A phenylalanine in a helix of the target, a phage tail assembly chaperone from Paenibacillus, marks a hydrophobic patch bordered by lysines, an arginine and a polar loop.

The target's sequence is: MSDVVARTENLEEIQTAGTAIKLSRAITWEDTEYKELTLDFDGLSGDDIMAIESDFMDFIAGQKNVFVKYKTEHPGYHAVVAAKASGVNPLMLKKLTARDFLKVTGAAKDFLNGLV

Our starting minibinder, of 83 residues, is: SYEEEAANKSPEAKEELLGDSLLSVVNWLVGPDSPGIKEFALEMVENARRAGVSEEELEAIEQARRAGDKDKTMDLWDEAAAN

Modelled complex:
């Protein structure tokens, strides 16, 4: 009775336990190969949040003209948030393609903008 | 210095420079109208050049950027960074 195939398939495609982003190119970090990242923003801990500031400073350390007045709008800040949500070292995200980096940071930006 | 230039050509140093260029490329492509957008573009070019991206590759990337072709700009940068 309740098993409507079309509706079941649509509902099963909705992911609520995190967003899986398949990488266009696998990357290797410390001998582990990553082909996707699963971003679970609801799983962020208080320790994760407290580490974001220090991790952001490390992430942008190579930038000569860092303007941090708008750090929550900086793609590097979004990258650190995304890394915490996926349980990876933020510096690993510097190995992403530009296209994958935009996908990953965009998800984090949307999360931060929709904090409700 | 000469020793600093040699260190910047190690695989780790090149990856770090390209990672910093990636951040500048992304900031340049999707960043808001803000002070320093031109500084990010200059930083991208400097870091990519030091990592070994050729002037020909950089010019193609810039031409795509000036044309407003965001997809091509990303594809060209990703191709250059993979070499």
């Amino acid at each position: 009775m309740s098993d409507v195939v079309a509706r079941t398939e649509n509902l099963e495609e909705i992911q609520t336990a995190g967003t899986a982003i398949k990488l266009s190119r696998a990357i290797t970090w410390e001998d582990t190969e990553y082909k996707e990242l699963t971003l679970d923003f609801d799983g962020l801990s208080g320790d994760d949040i407290m580490a974001i500031e220090s991790d952001f400073m490390d992430f942008i350390a190579g930038q000569k003209n860092v303007f941090v007045k708008y750090k929550t709008e900086h793609p590097g800040y979004h990258a650190v948030v995304a890394a915490k949500a996926s349980g990876v070292n933020p510096l690993m995200l510097k190995k992403l393609t530009a296209r994958d980096f935009l996908k990953v940071t965009g998800a984090a930006k949307d999360f931060l903008n929709g904090l409700v | 210095s000469y020793e600093e230039e040699a260190a910047n050509k190690s695989p780790e140093a090149k990856e770090e420079l390209l990672g910093d260029s990636l951040l500048s490329v992304v900031n340049w492509l999707v960043g808001p109208d803000s002070p320093g957008i031109k500084e990010f573009a200059l930083e991208m070019v400097e870091n990519a050049r030091r990592a070994g991206v050729s002037e020909e590759e950089l010019e193609a990337i810039e031409q795509a950027r000036r044309a407003g072709d965001k997809d091509k700009t990303m594809d060209l940068w990703d191709e250059a960074a993979a070499n």

That phenylalanine is F101, and the binder's helix 2 lies against it. Helix 3 faces the target's loop at Q63 to N65, while helix 5 meets the target's T97 to R99. All structures and binding effects here are computed rather than measured, and may be mistaken. We compare each variant with the incumbent, the best design so far.

Does the E43I, D71A variant bind more tightly than the starting design? No, it is predicted to bind less tightly. The binder's E43, in helix 3, rests against target Q63 and hydrogen-bonds to the backbone of K64, while D71 in helix 5 forms a salt bridge with target R99. Neither nonpolar replacement can supply those polar interactions, but the variant has no reliable modelled pose, and either substitution could be responsible.

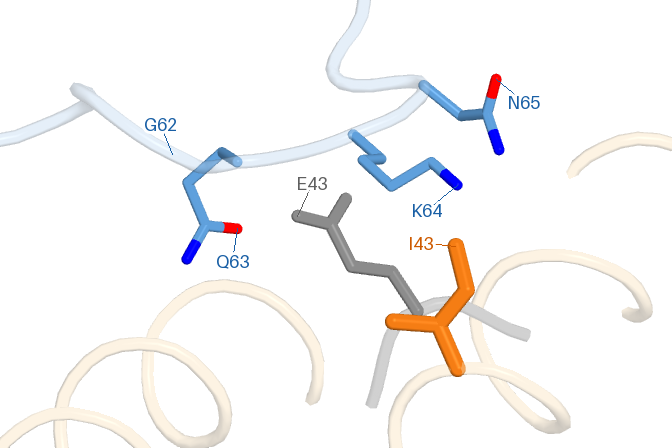
E43I is shown with the old side chain in gray, the new one in orange, and target G62, Q63, K64 and N65 in blue. Each close-up shows one of several predicted models, with close polar atoms joined by dashes; some don't hold up in repeat predictions, and the text doesn't count them.

What is the verdict on D20Y with E43G? Detrimental, by prediction. The binder's D20, in helix 2, has a salt bridge to target K94 and a backbone hydrogen bond to Q63. Tyrosine removes the charge, and glycine strips away the side chain that reaches the target loop. Both are plausible costs, though the new contacts are uncertain.

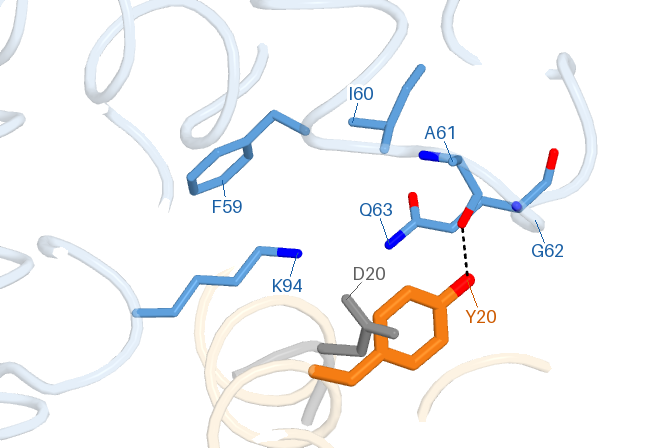
D20Y is shown near target F59, Q63 and K94.

Do L23Q and D78T make the association less stable? Yes, its computed stability falls. In helix 2, L23 nestles among target F59, Q63, H74, P75 and F101. In helix 5, D78 lies against target T97 and A98, hydrogen-bonding to the latter's backbone. The variant cannot be placed reliably, but glutamine may be too polar for its surroundings, or threonine a poor backbone partner.

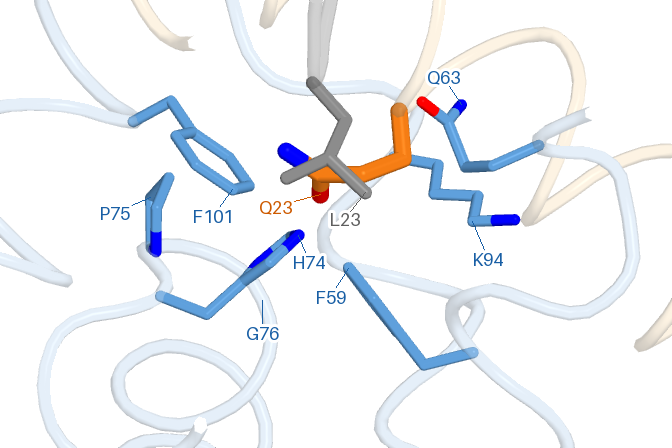
L23Q is overlaid on the earlier design's pose, among target F59, H74, P75 and F101.

Would the binder bind better or worse after V30F? Worse, the prediction says. V30 in helix 2 touches target L102. Phenylalanine is also hydrophobic, so its bulk is the likelier problem, although we have no dependable structure to confirm a clash.

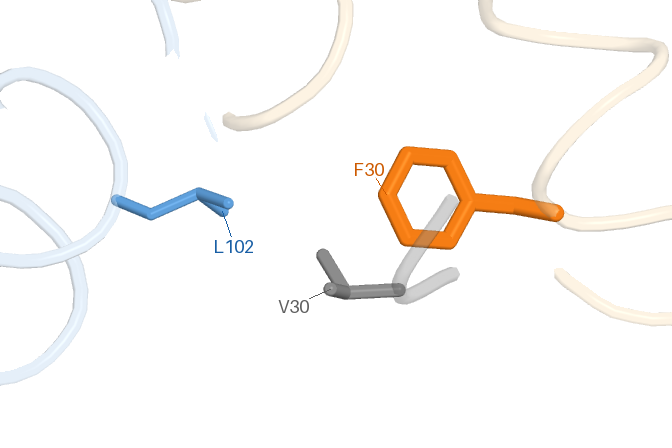
V30F is overlaid on the earlier design's pose, beside target L102.

Is D20S a gain, a loss or neutral for binding? A predicted loss. Here the helix 2 aspartate changes alone. Serine keeps a polar group but cannot form the salt bridge to target K94. The new pose is unresolved, but the result suggests that the charge matters.

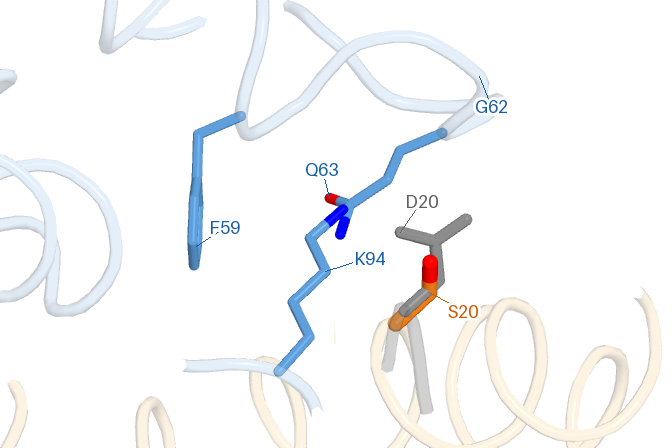
D20S is shown with target F59, G62, Q63 and K94.

Is the binder improved by D20E with E43K? It appears not; predicted binding worsens. Glutamate keeps the charge facing target K94 but lengthens its reach, while lysine at binder position 43 brings a positive charge toward target K64. Repulsion is a reasonable guess, but with paired substitutions and no trustworthy pose, we cannot assign blame.

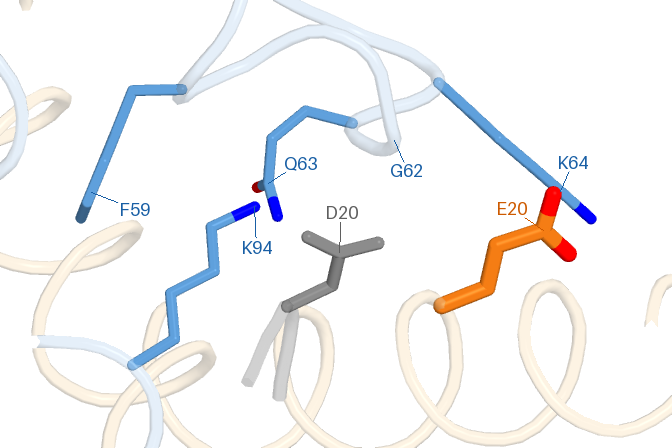
D20E is overlaid on the earlier design's pose, near target Q63, K64 and K94.

Does the F40S, D78F variant bind more tightly than the incumbent? No, it is expected to bind less tightly. F40 in helix 3 only grazes target N65, though its ring might also support the binder's fold. At binder position 78, a phenylalanine side chain cannot hydrogen-bond to the backbone of target A98. Either could matter, and the resulting geometry is unclear.

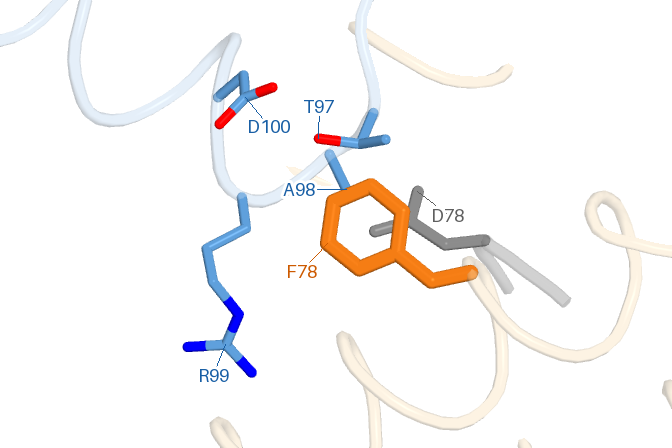
D78F is overlaid on the earlier design's pose, beside target T97, A98 and R99.

And the verdict on L22K? It is predicted to be detrimental. L22 in helix 2 sits against target K94, A98 and F101. No convincing pose emerges with lysine, which would presumably bury a charge in this hydrophobic patch, close to another positive side chain.

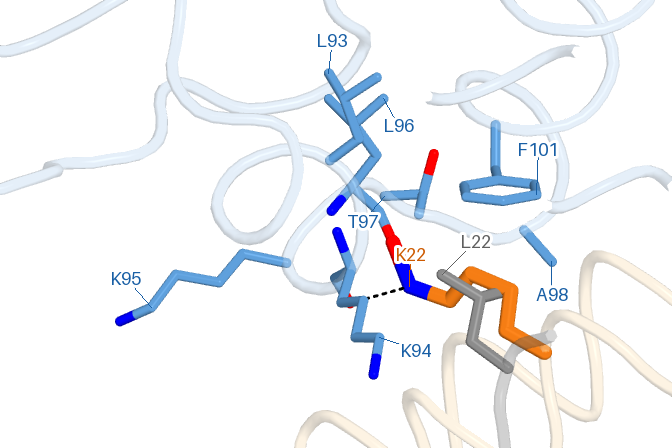
L22K is shown among target K94, A98 and F101.

Does L22K combined with E39T make the association less stable? Yes, according to the prediction. E39 in helix 3 leans on target N65, and threonine offers less reach. We cannot locate the new contacts, and since L22K is unfavorable alone, we learn little about E39T. The starting design remains the incumbent.

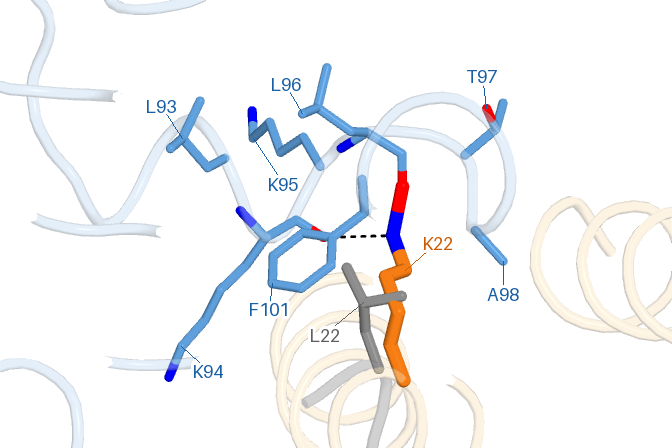
L22K in this variant is shown with target K94, T97, A98 and F101.

Would binding be better or worse after E46D and W77F? Far better, as modelled. In helix 3, E46 forms a salt bridge with target K64, which the shorter aspartate hardly reaches. In helix 5, phenylalanine only brushes target A98, as tryptophan does. Meanwhile, the binder's E43 gains packing against target K64 and a hydrogen bond to N65, and the binder's V30 leaves target L102. Perhaps the smaller side chains let helix 3 settle against the loop, but neither earns the credit alone. Both are carried forward in the new incumbent.

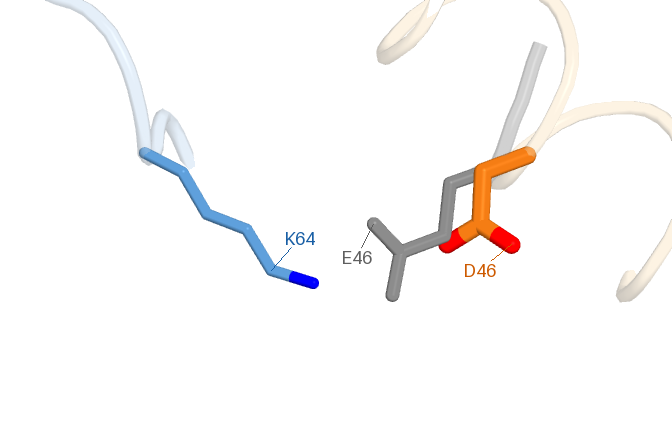
E46D is shown beside target K64.

Should we call M74L a gain, a loss or neutral? A large predicted loss. Leucine in helix 5 meets the same target residues as methionine: A98, R99 and L102. The binder's D71 gains a backbone hydrogen bond to target R99, while its E43 loses the hydrogen bond to target N65. Flexible methionine may fit better than branched leucine, but the contacts hardly explain so large an effect.

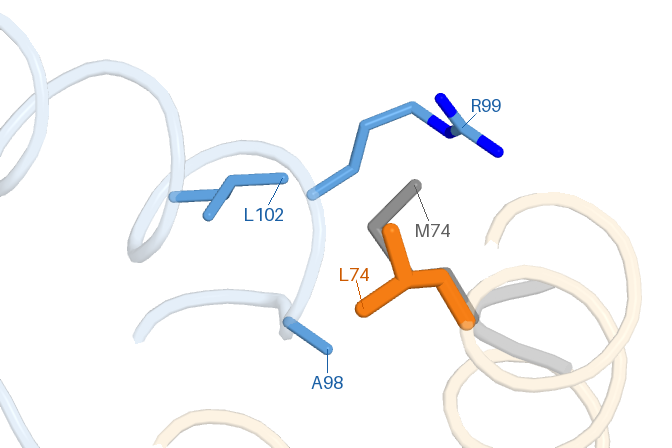
M74L is shown against target A98, R99 and L102.

Is the incumbent improved by M74L with F77W? It appears not; computed binding worsens greatly. The restored tryptophan presses on target A98, while leucine keeps target A98 and R99 but loses L102. The binder's S24 also loses its hydrogen bond to target Q63, and its V30 parts from target P75. Because M74L is already costly alone, this does not establish which ring position 77 prefers.

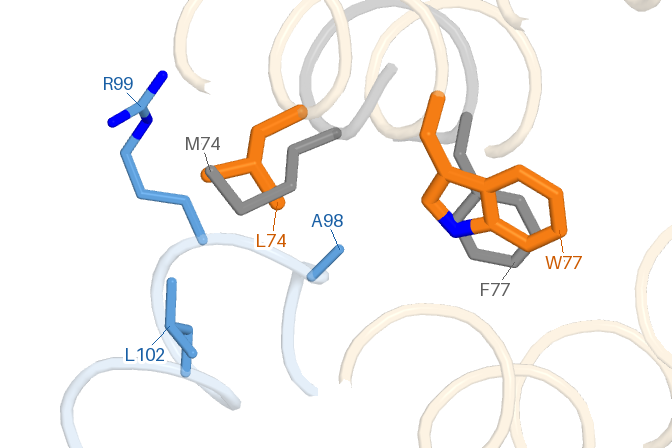
M74L and F77W are shown with target A98, R99 and L102.

Does the G31H variant bind more tightly than the incumbent? Yes, it is predicted to. G31, in the loop after helix 2, has no steady contact with the target. Histidine reaches target V68 and E73 and hydrogen-bonds to the E73 backbone. This added foothold apparently outweighs the contact lost between binder L23 and target I60. G31H joins E46D and W77F in the incumbent.

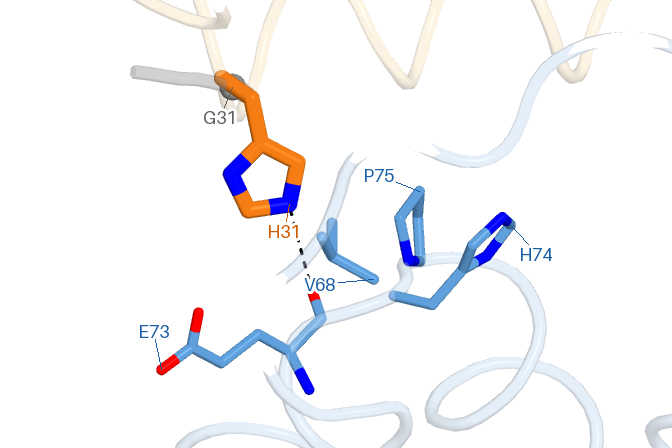
G31H is shown near target V68, E73, H74 and P75.

What verdict does G19M receive? Strongly detrimental, by prediction. G19 in helix 2 scarcely meets target K94, whereas methionine lies against both K94 and K95. However, the binder's L23 loses contact with target H74. The added bulk may nudge helix 2 out of its seat, so a new contact need not be a benefit.

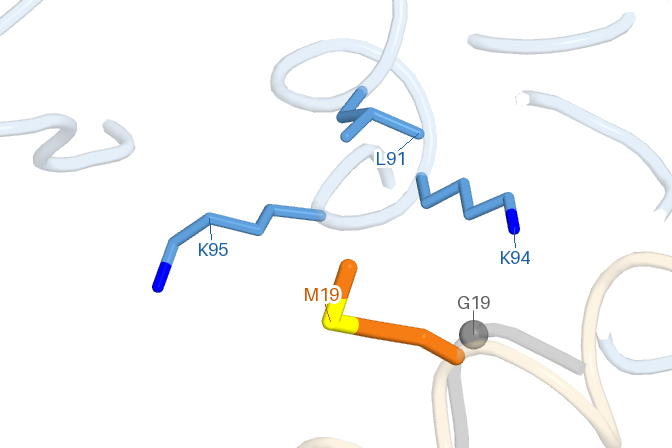
G19M is shown beside target L91, K94 and K95.

Do L23G and D78E destabilize the association? Yes, its predicted stability drops sharply. Glycine removes the leucine that fits among target F59, Q63, H74 and F101, and may loosen helix 2. Glutamate may overshoot the backbone of target A98 and R99, where the binder's D78 now hydrogen-bonds. No reliable pose helps us separate these possibilities.

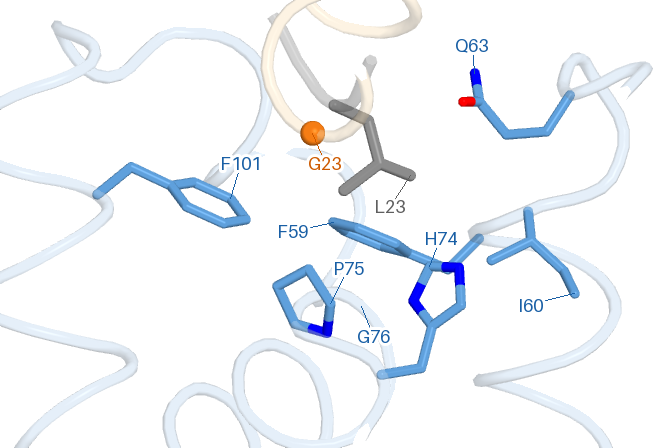
L23G is overlaid on the earlier design's pose, among target F59, Q63, H74 and F101.

Would the binder fare better or worse with E43I and D78P? Far worse, in the prediction. The binder's E43 now hydrogen-bonds to target N65 and to the backbone of K64 and N65, which an isoleucine side chain cannot do. Proline removes the carboxylate facing target A98 and R99 and may distort helix 5. Both polar anchors are probably compromised, though the variant's placement is uncertain.

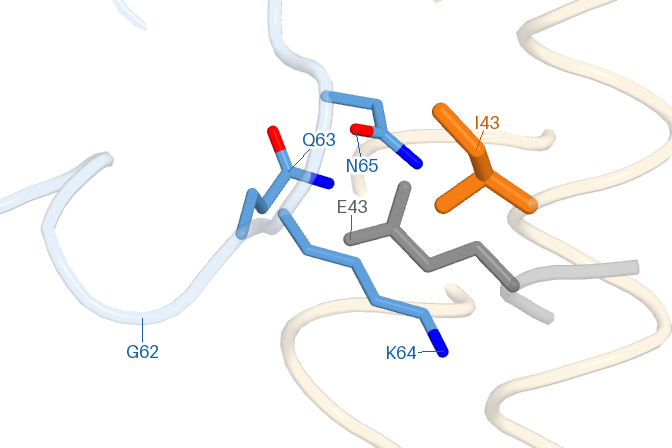
E43I is shown along target G62, Q63, K64 and N65.

Is S24T with N27S a gain, a loss or neutral? A computed loss. Both positions lie in helix 2. Threonine preserves the hydrogen bond to target Q63, while position 27 trades contact with target P75 for F67. That trade may be unfavorable, or branched threonine may suit the helix poorly.

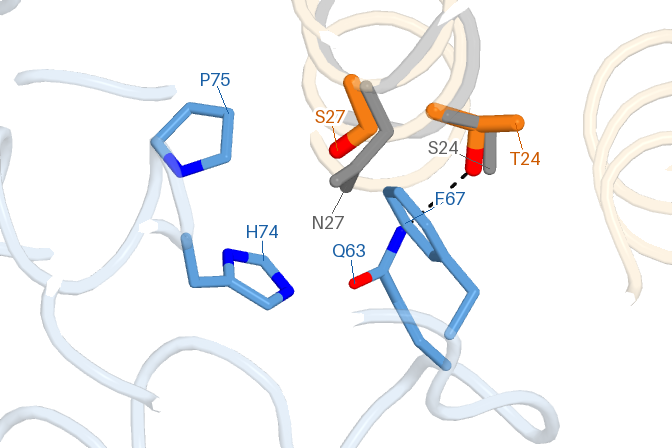
S24T and N27S are shown with target Q63, F67, H74 and P75.

Does M74W improve the binder? It appears not; expected binding is much weaker. The binder's M74 fits against target A98, R99 and L102, and with tryptophan no credible pose is found. Taken with M74L, this suggests that the spot suits a slender, flexible chain, and that hydrophobicity alone is insufficient.

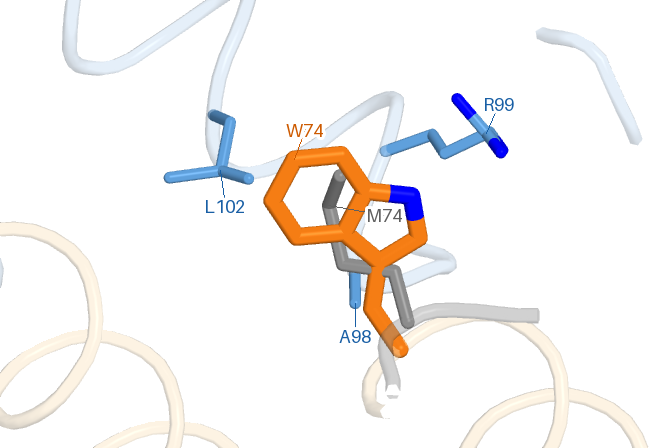
M74W is shown against target A98, R99 and L102.

Does the L22V variant bind more tightly than the incumbent? No, less tightly, as modelled. Valine in helix 2 retains target A98 and F101 but no longer reaches K94. Elsewhere, binder L23 gains target P75 and binder S34 hydrogen-bonds to the backbone of target F67, while binder E43 loses a hydrogen bond to target N65. Alongside L22K, this suggests that position 22 needs both hydrophobicity and reach.

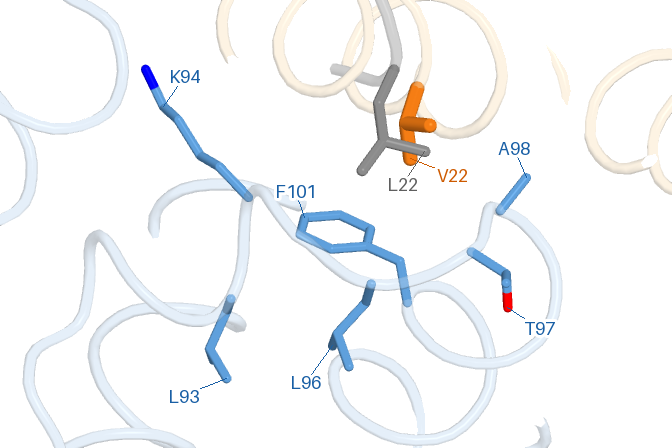
L22V is shown among target K94, A98 and F101.

The best design overall therefore carries G31H, E46D and W77F. Its interface is modelled with confidence, and it is predicted to bind far better than the starting design.

Its sequence is: SYEEEAANKSPEAKEELLGDSLLSVVNWLVHPDSPGIKEFALEMVDNARRAGVSEEELEAIEQARRAGDKDKTMDLFDEAAAN

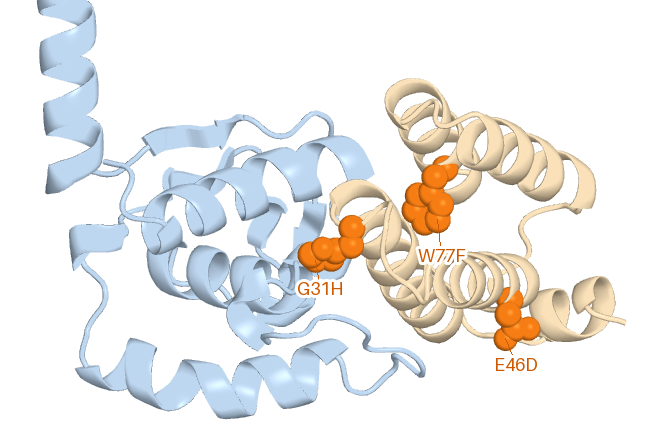
The whole final complex is shown with the target in pale blue, the binder in pale orange, and the side chains that differ from the start as orange spheres.

So what does this target want from a binder? The predictions favor leucines at binder positions 22 and 23 around target F101, and methionine at 74 against target A98, R99 and L102. Around that center they favor acidic side chains: D20 for target K94 and, on the less direct evidence of paired substitutions, E43 for the target's K64 and N65, D71 for its R99, and D78 for the backbone of its A98 and R99. They also favor histidine at binder position 31, reaching target V68 and E73, and the binder's D46 and F77 taken together. They argue against adding bulk at binder positions 19 and 30, charging or shortening the central leucines, giving up the acidic anchors, and putting a branched or bulky aromatic side chain at 74.